# Mutating a nanobody against a KTSC domain protein

The target is a KTSC domain-containing protein from Microlunatus, possibly just one domain of it, and the binder is a nanobody (VHH) of 113 residues. All structures here are computed, and every change in binding is a prediction rather than a measurement.

Target sequence: MPRERDGLPAMRRVESSSIRAVGYDSEHARLVIDFAGGGRYVYYGVPPSAYRELLAAESIGRHVNSVIKPRYPSESLNS

Starting nanobody: QVQLQESGGGLVQAGGSLRLSCAASGNSRAFRNMGWYRQAPGKEREFVAAILWNGSTFYADSVKGRFTISRDNAKNTVYLQMNSLKPEDTAVYYCASLSFLYWGQGTQVTVSS

Backbone model:
């Protein structure tokens, strides 16, 4: 999939009340999350296995809050 | 093409301090976002601290207020200052490039009671 802009992975929509879309850049281990309430964040140092676990989670939103946020530093991409 | 070398580990008494260093060489883009992780015997590797390209820092709850991550751009080196050490801080500490998931060899930190 071509990227929407330089350095960002392609985004895919997910079934979640809190998360609109996710994208994963395996080359740079970056997970991008587009939150339904607004705001897009990049999470650094995320291995491919963590991304696969996120996609397989029963609740993607709960998985982000309980697993991703505590383990990986992040940065807002809103600008 | 990227090499990370940790140093500064060792044996220290509880309540003491230790400073870890991570010297980096190779592609400078790999050193924009750097972190420290640790792994204790029988446990999974866990996040400790990170410093991002813009200088923002992040810490695991278990080390907040005791550990400080910093960087010396002239030396291409990342530091982890560890104060008020506890026996539960005993682990192998790994320096990591968060952009490409490169890892150092690790340095052992042992905190005796």
């Amino acid at each position: 999939m071509p990227r929407e802009r330089d350095g960002l992975p392609a985004m895919r929509r997910v079934e979640s009340s809190s998360i609109r879309a996710v994208g994963y850049d395996s080359e740079h281990a970056r997970l991008v999350i587009d939150f339904a309430g607004g705001g897009r964040y990049v999470y650094y140092g995320v291995p491919p296995s963590a991304y696969r676990e996120l996609l397989a989670a029963e609740s993607i939103g709960r998985h982000v809050n309980s697993v991703i946020k505590p383990r990986y530093p992040s940065e807002s991409l809103n600008s | 093409q990227v090499q990370l070398q940790e140093s500064g580990g060792g044996l220290v008494q509880a309540g003491g301090s230790l400073r870890l260093s991570c010297a980096a060489s190779g592609n400078s883009r790999a050193f924009r976002n750097m972190g420290w992780y640790r792994q204790a015997p029988g446990k999974e590797r866990e996040f400790v601290a990170a410093i991002l390209w813009n200088g923002s820092t992040f810490y695991a709850d278990s080390v907040k207020g005791r550990f400080t991550i910093s960087r010396d751009n002239a030396k291409n080196t990342v530091y982890l200052q560890m104060n008020s050490l506890k026996p539960e801080d005993t682990a192998v500490y790994y320096c990591a490039s968060l952009s490409f998931l490169y890892w150092g060899q690790g340095t052992q930190v042992t905190v005796s009671s």

Residues are numbered sequentially along each chain, not by an antibody scheme. The site on the target includes strand residues A29, R30, Y44, S74 and E75, loop residues such as H28, G45, P47 and P73, and the helical R71. Each step makes one mutation in the running best, which begins as the starting nanobody.

## Step 1: S99D

Binder S99, in CDR3, only grazes target E27, H28 and A29. We need a binder at least as good as the running best. Does S99D clear that bar?

Result: Yes, it is predicted to surpass it, and the mutation is kept. Aspartate rests against target H28 and forms a salt bridge with R30. Pairing opposite charges probably explains the gain.

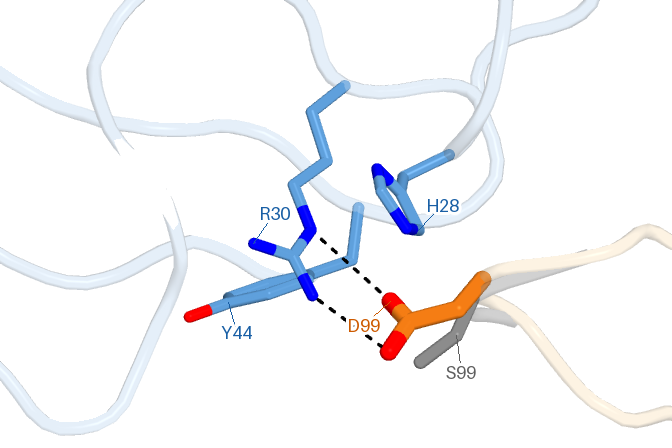
S99D beside target H28, R30 and Y44, with the old side chain in gray, the new one in orange and target residues in blue. Throughout, dashed lines are the polar contacts of just the one model drawn; a bond that most other predictions lack is treated as absent in the text.

## Step 2: N54S

In CDR2, binder N54 hydrogen-bonds to target E75. Does N54S bring about stronger binding than that of the running best?

Result: Yes, stronger binding is predicted, and S54 joins D99 in the running best. The serine hydroxyl keeps the bond to target E75, while binder R32 loses a salt bridge with target E4. These contacts do not explain the improvement.

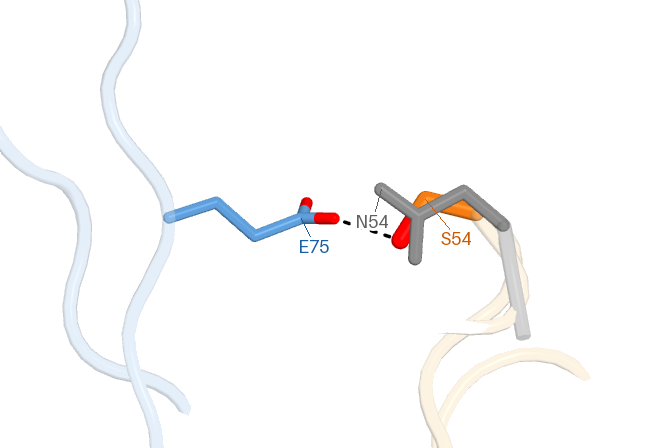
N54S beside target E75.

## Step 3: D99S

Binder D99 lies against target H28 and pairs with R30. Is binding worse or better with D99S?

Result: Far worse, by prediction. The restored serine merely brushes target E27, H28 and A29, which supports the idea that the salt bridge drives the gain in step 1.

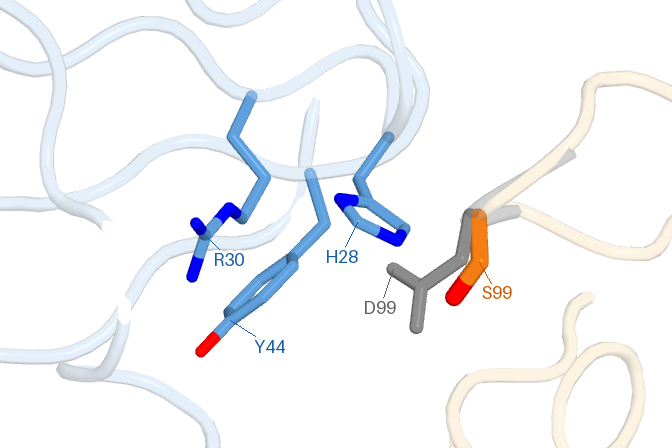
D99S beside target H28, R30 and Y44.

## Step 4: L101G

Binder L101, in CDR3, packs against target A29, G45 and P47. Does the L101G variant at least match the running best?

Result: No, it is predicted to fall far short. Glycine makes no lasting contact with the target. Having no side chain, it presumably leaves this small nonpolar patch uncovered.

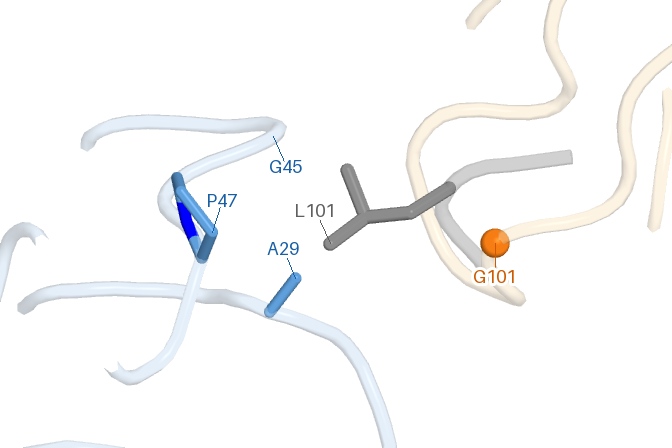
L101G beside target A29, G45 and P47.

## Step 5: L101Q

The same binder leucine covers target A29, G45 and P47. Does L101Q bring about stronger binding?

Result: No, predicted binding weakens greatly. Glutamine holds on to target A29 alone. It is roughly leucine's size, but its polar amide is likely a poor partner for a nonpolar surface.

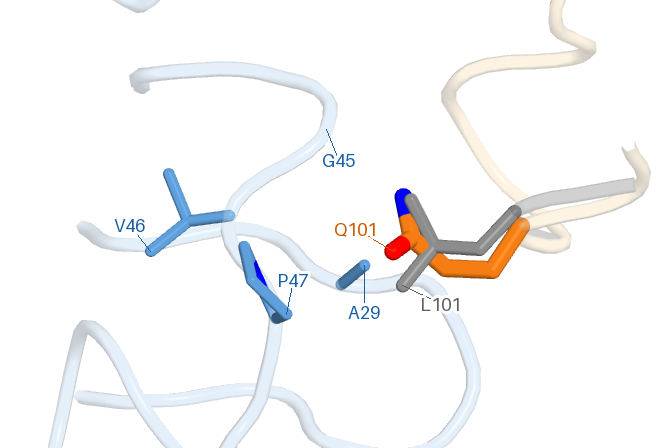
L101Q beside target A29, G45, V46 and P47.

## Step 6: N33G

Binder N33, in CDR1, sits against target Y44. Is binding worse or better with N33G?

Result: Much worse in the model. Glycine has no stable target contact, and the pose shifts. Binder R32 now meets target Y44 and binder F100 meets G45, but binder F47, S54 and L98 lose their contacts with target R71, E75 and G45, respectively. The asparagine may help seat the whole nanobody.

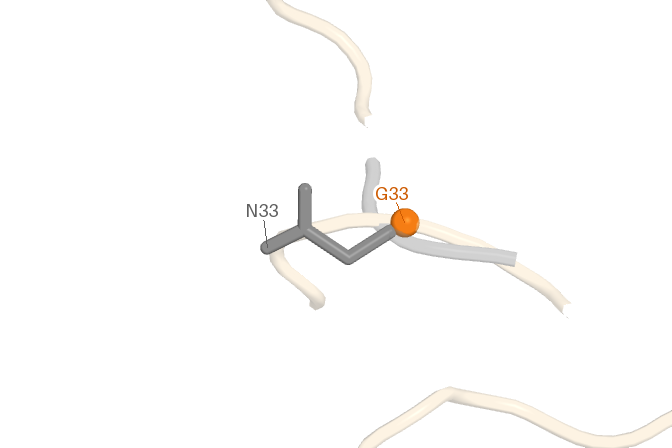
N33G, with the earlier binder laid onto the new pose and no target residues drawn.

## Step 7: L52E

Binder L52, in CDR2, packs against target Y44 and E75. Is the L52E variant at least as good as the running best?

Result: No, it is computed to fall well short. No reliable pose emerges, so the new contacts are unknown. Plausibly, the carboxylate is repelled by target E75 and is costly to bury against Y44.

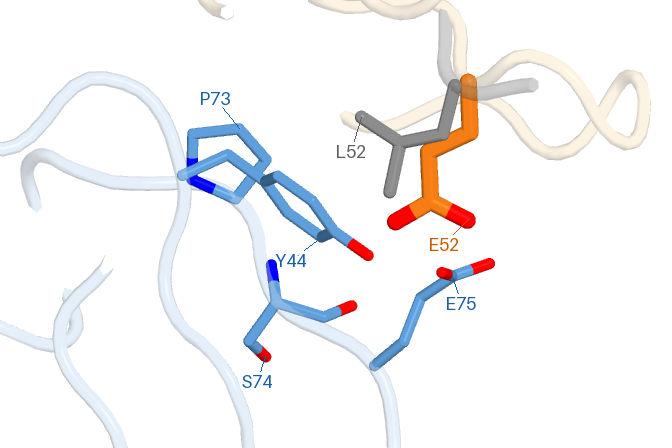
L52E, with the variant laid onto the earlier design's pose beside target Y44, P73, S74 and E75.

## Step 8: D99R

Binder D99 touches target H28 and offsets the positive charge of R30. Does D99R strengthen binding?

Result: No, modelled binding weakens sharply. The nanobody adopts a different pose, in which the arginine lies against target E75 and L77 and forms a salt bridge with E75. Repulsion from target R30 probably disfavors the original arrangement, and the new pairing does not compensate.

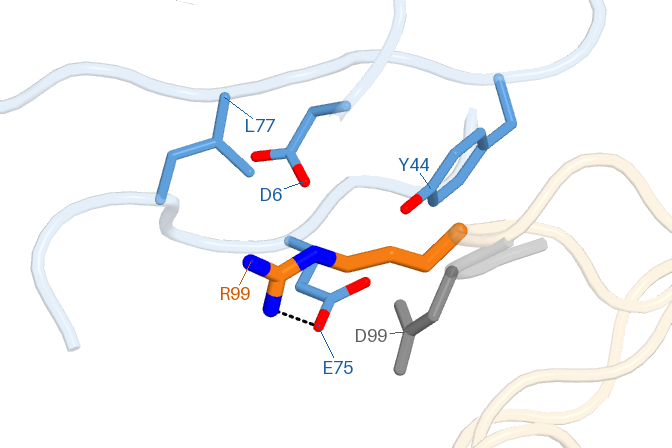
D99R, with the earlier binder laid onto the new pose near target D6, Y44, E75 and L77.

## Step 9: L101A

Binder L101 spans target A29, G45 and P47. Is binding worse or better with L101A?

Result: The prediction is far worse. Alanine keeps no steady hold on the target, and packing is also lost between binder L98 and target G45 and between binder D99 and target H28. A methyl group seems too short, and leucine may also brace its CDR3 neighbors.

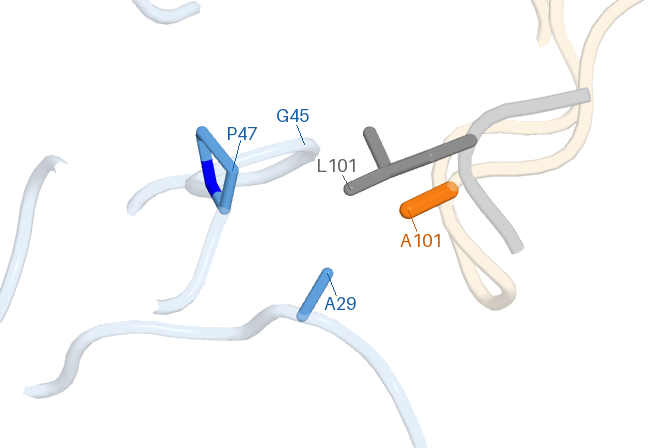
L101A beside target A29, G45 and P47.

## Step 10: D99Q

Binder D99 contacts target H28 and bridges to R30. Does the D99Q variant meet the bar set by the running best?

Result: No, it is predicted to miss by a wide margin. Glutamine only skims target H28, A29, R30 and Y44. A longer, neutral polar group apparently cannot stand in for the carboxylate.

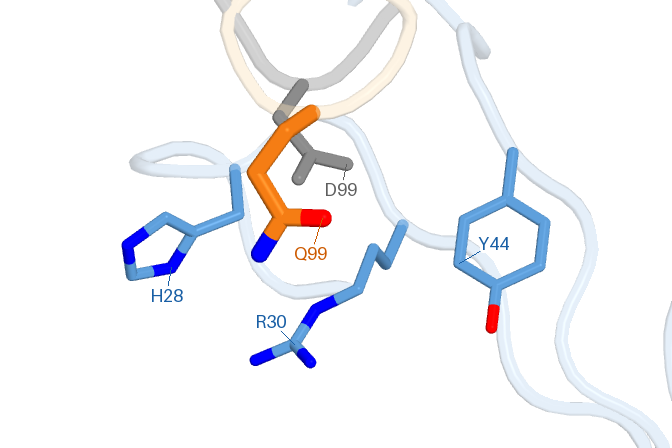
D99Q beside target H28, R30 and Y44.

## Step 11: N33I

Binder N33 leans on target Y44. Does N33I bring about stronger binding?

Result: No, binding is expected to weaken. Isoleucine still packs against target Y44, and binder L98 gains contact with target P73, but binder L52 and S54 both lose touch with target E75. Reaching Y44 is apparently not enough, and the branched side chain may disturb the fit of CDR2.

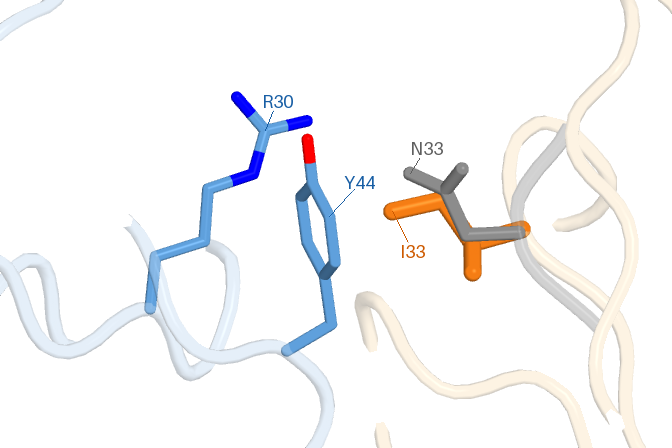
N33I beside target R30 and Y44.

## Step 12: S56T

Binder S56, in CDR2, makes only glancing contact with target E75. Is binding worse or better with S56T?

Result: Neither; predicted binding is about the same, so serine stays. Threonine hydrogen-bonds to target E75, but an exposed bond may add little when binder S54 already serves that carboxylate.

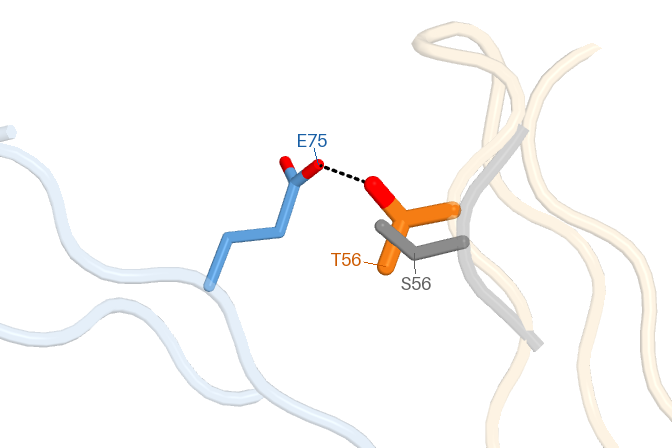
S56T beside target E75.

## Step 13: F58M

Binder F58, in CDR2, rests on target P73 and S74. Does the F58M variant at least equal the running best?

Result: Yes, it is predicted to surpass it, and M58 is carried forward with S54 and D99. Methionine touches the same two target residues. Its flexible chain may fit them better than a rigid ring, though the contacts alone do not show why.

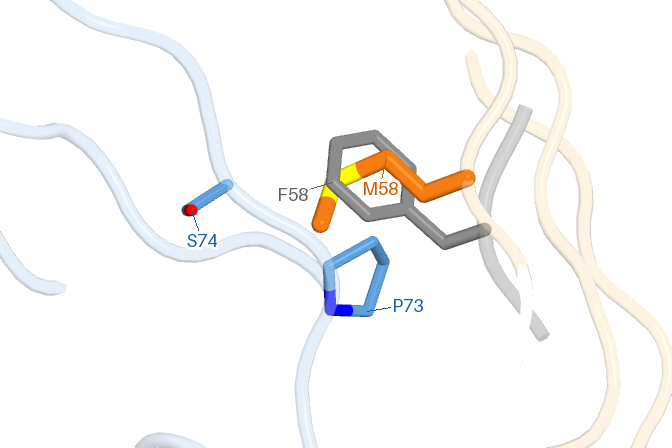
F58M beside target P73 and S74.

## Step 14: D99Y

Binder D99 still sits against target H28, paired with R30. Does D99Y give stronger binding than the running best?

Result: No, computed binding is much weaker. Tyrosine packs against target R30 and Y44 and hydrogen-bonds to R30 through both backbone and side chain, but the pose shifts. Binder N33, M58 and L101 pick up target E75, Y72 and H28, respectively. Meanwhile, binder N33 and L52 leave target Y44, and binder Y37 loses its bond to the target R71 backbone. The new contacts seem not to repay the lost charge pair and altered seating.

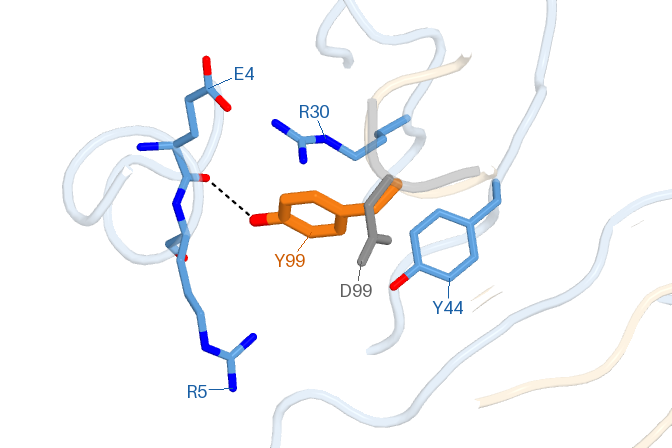
D99Y, with the earlier binder laid onto the new pose near target E4, R5, R30 and Y44.

## Step 15: L101V

Binder L101 remains packed against target A29, G45 and P47. Is binding worse or better with L101V?

Result: Far worse, according to the model. Valine just brushes target A29 and G45 and misses P47. It is nonpolar like leucine, but one carbon shorter, so it probably lacks the reach.

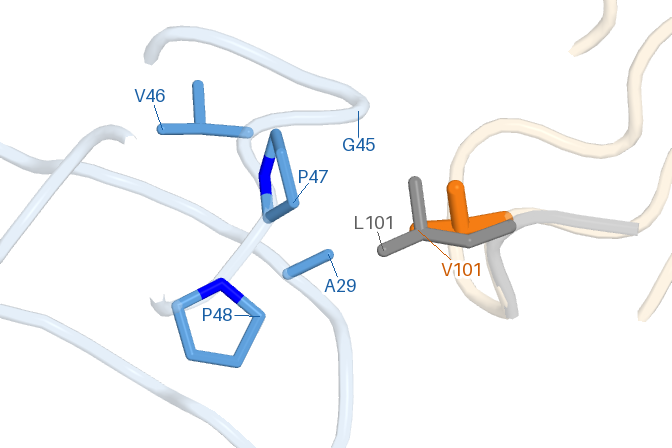
L101V beside target A29, G45, V46, P47 and P48.

## Step 16: D99S

With M58 now in place, binder D99 engages target H28 and R30 as before. Does D99S clear the bar on this background?

Result: No, it is predicted to fall short, though by less than in step 3. Serine again only grazes target E27, H28 and A29. Binder L98 gains contact with target P73, which may soften the loss of the salt bridge.

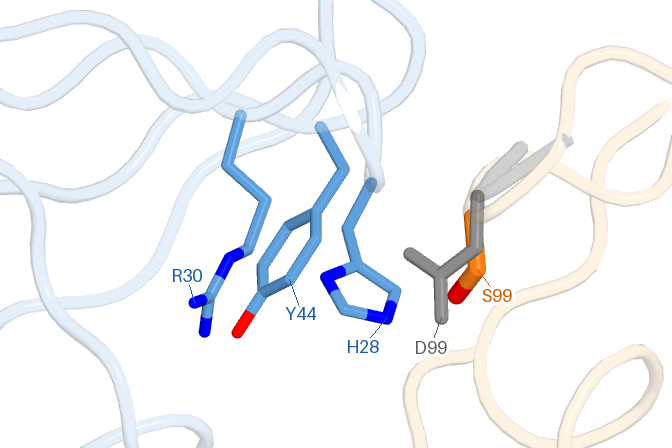
D99S on the M58 background, beside target H28, R30 and Y44.

## Step 17: L101F

Binder L101 lies across target A29, G45 and P47. Does L101F bring about stronger binding?

Result: No, predicted binding drops steeply. Phenylalanine packs against target G45 and P47 but gives up A29. Since smaller and polar replacements also fare badly, the patch seems to select for leucine's shape as well as its nonpolar character.

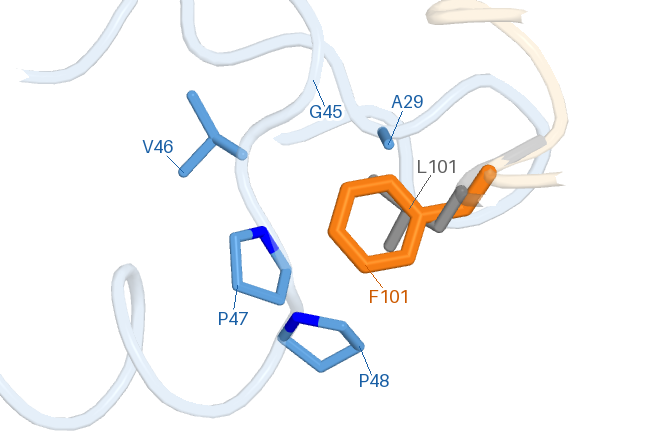
L101F beside target A29, G45, V46, P47 and P48.

## The final design: S99D, N54S and F58M

The best design overall carries these three mutations. It is predicted to bind far better than the starting nanobody, and its interface is modelled with confidence.

Final nanobody: QVQLQESGGGLVQAGGSLRLSCAASGNSRAFRNMGWYRQAPGKEREFVAAILWSGSTMYADSVKGRFTISRDNAKNTVYLQMNSLKPEDTAVYYCASLDFLYWGQGTQVTVSS

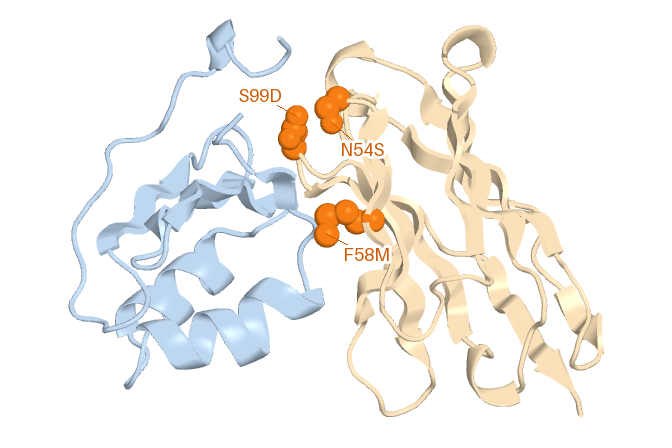
The final complex, with the target in pale blue, the binder in pale orange and the side chains that differ from the start as orange spheres.

## What this target wants from a binder

The predictions favor two anchors in CDR3: aspartate at binder position 99, paired with target R30, and leucine at 101, covering target A29, G45 and P47. Around target Y44 they favor asparagine at binder position 33 and the nonpolar leucine at 52. They also prefer serine to asparagine at 54, facing target E75, and methionine to phenylalanine at 58, on target P73 and S74. At 56, serine and threonine do about equally well.

Other modelled contacts go untested. Binder L98 packs against target Y44 and G45 and makes a backbone hydrogen bond with G45, while binder F100 meets target H28 and binder W53 meets target P2. Binder Y37, E44 and F47 engage target R71, and binder F47 and A50 rest on target P73.

The predictions argue against a neutral or positive side chain at binder position 99, a smaller, polar or aromatic one at 101, an acid at 52, and glycine or isoleucine at 33. They favor matched charge and close fit in the existing pose over new contacts that come with a displaced nanobody.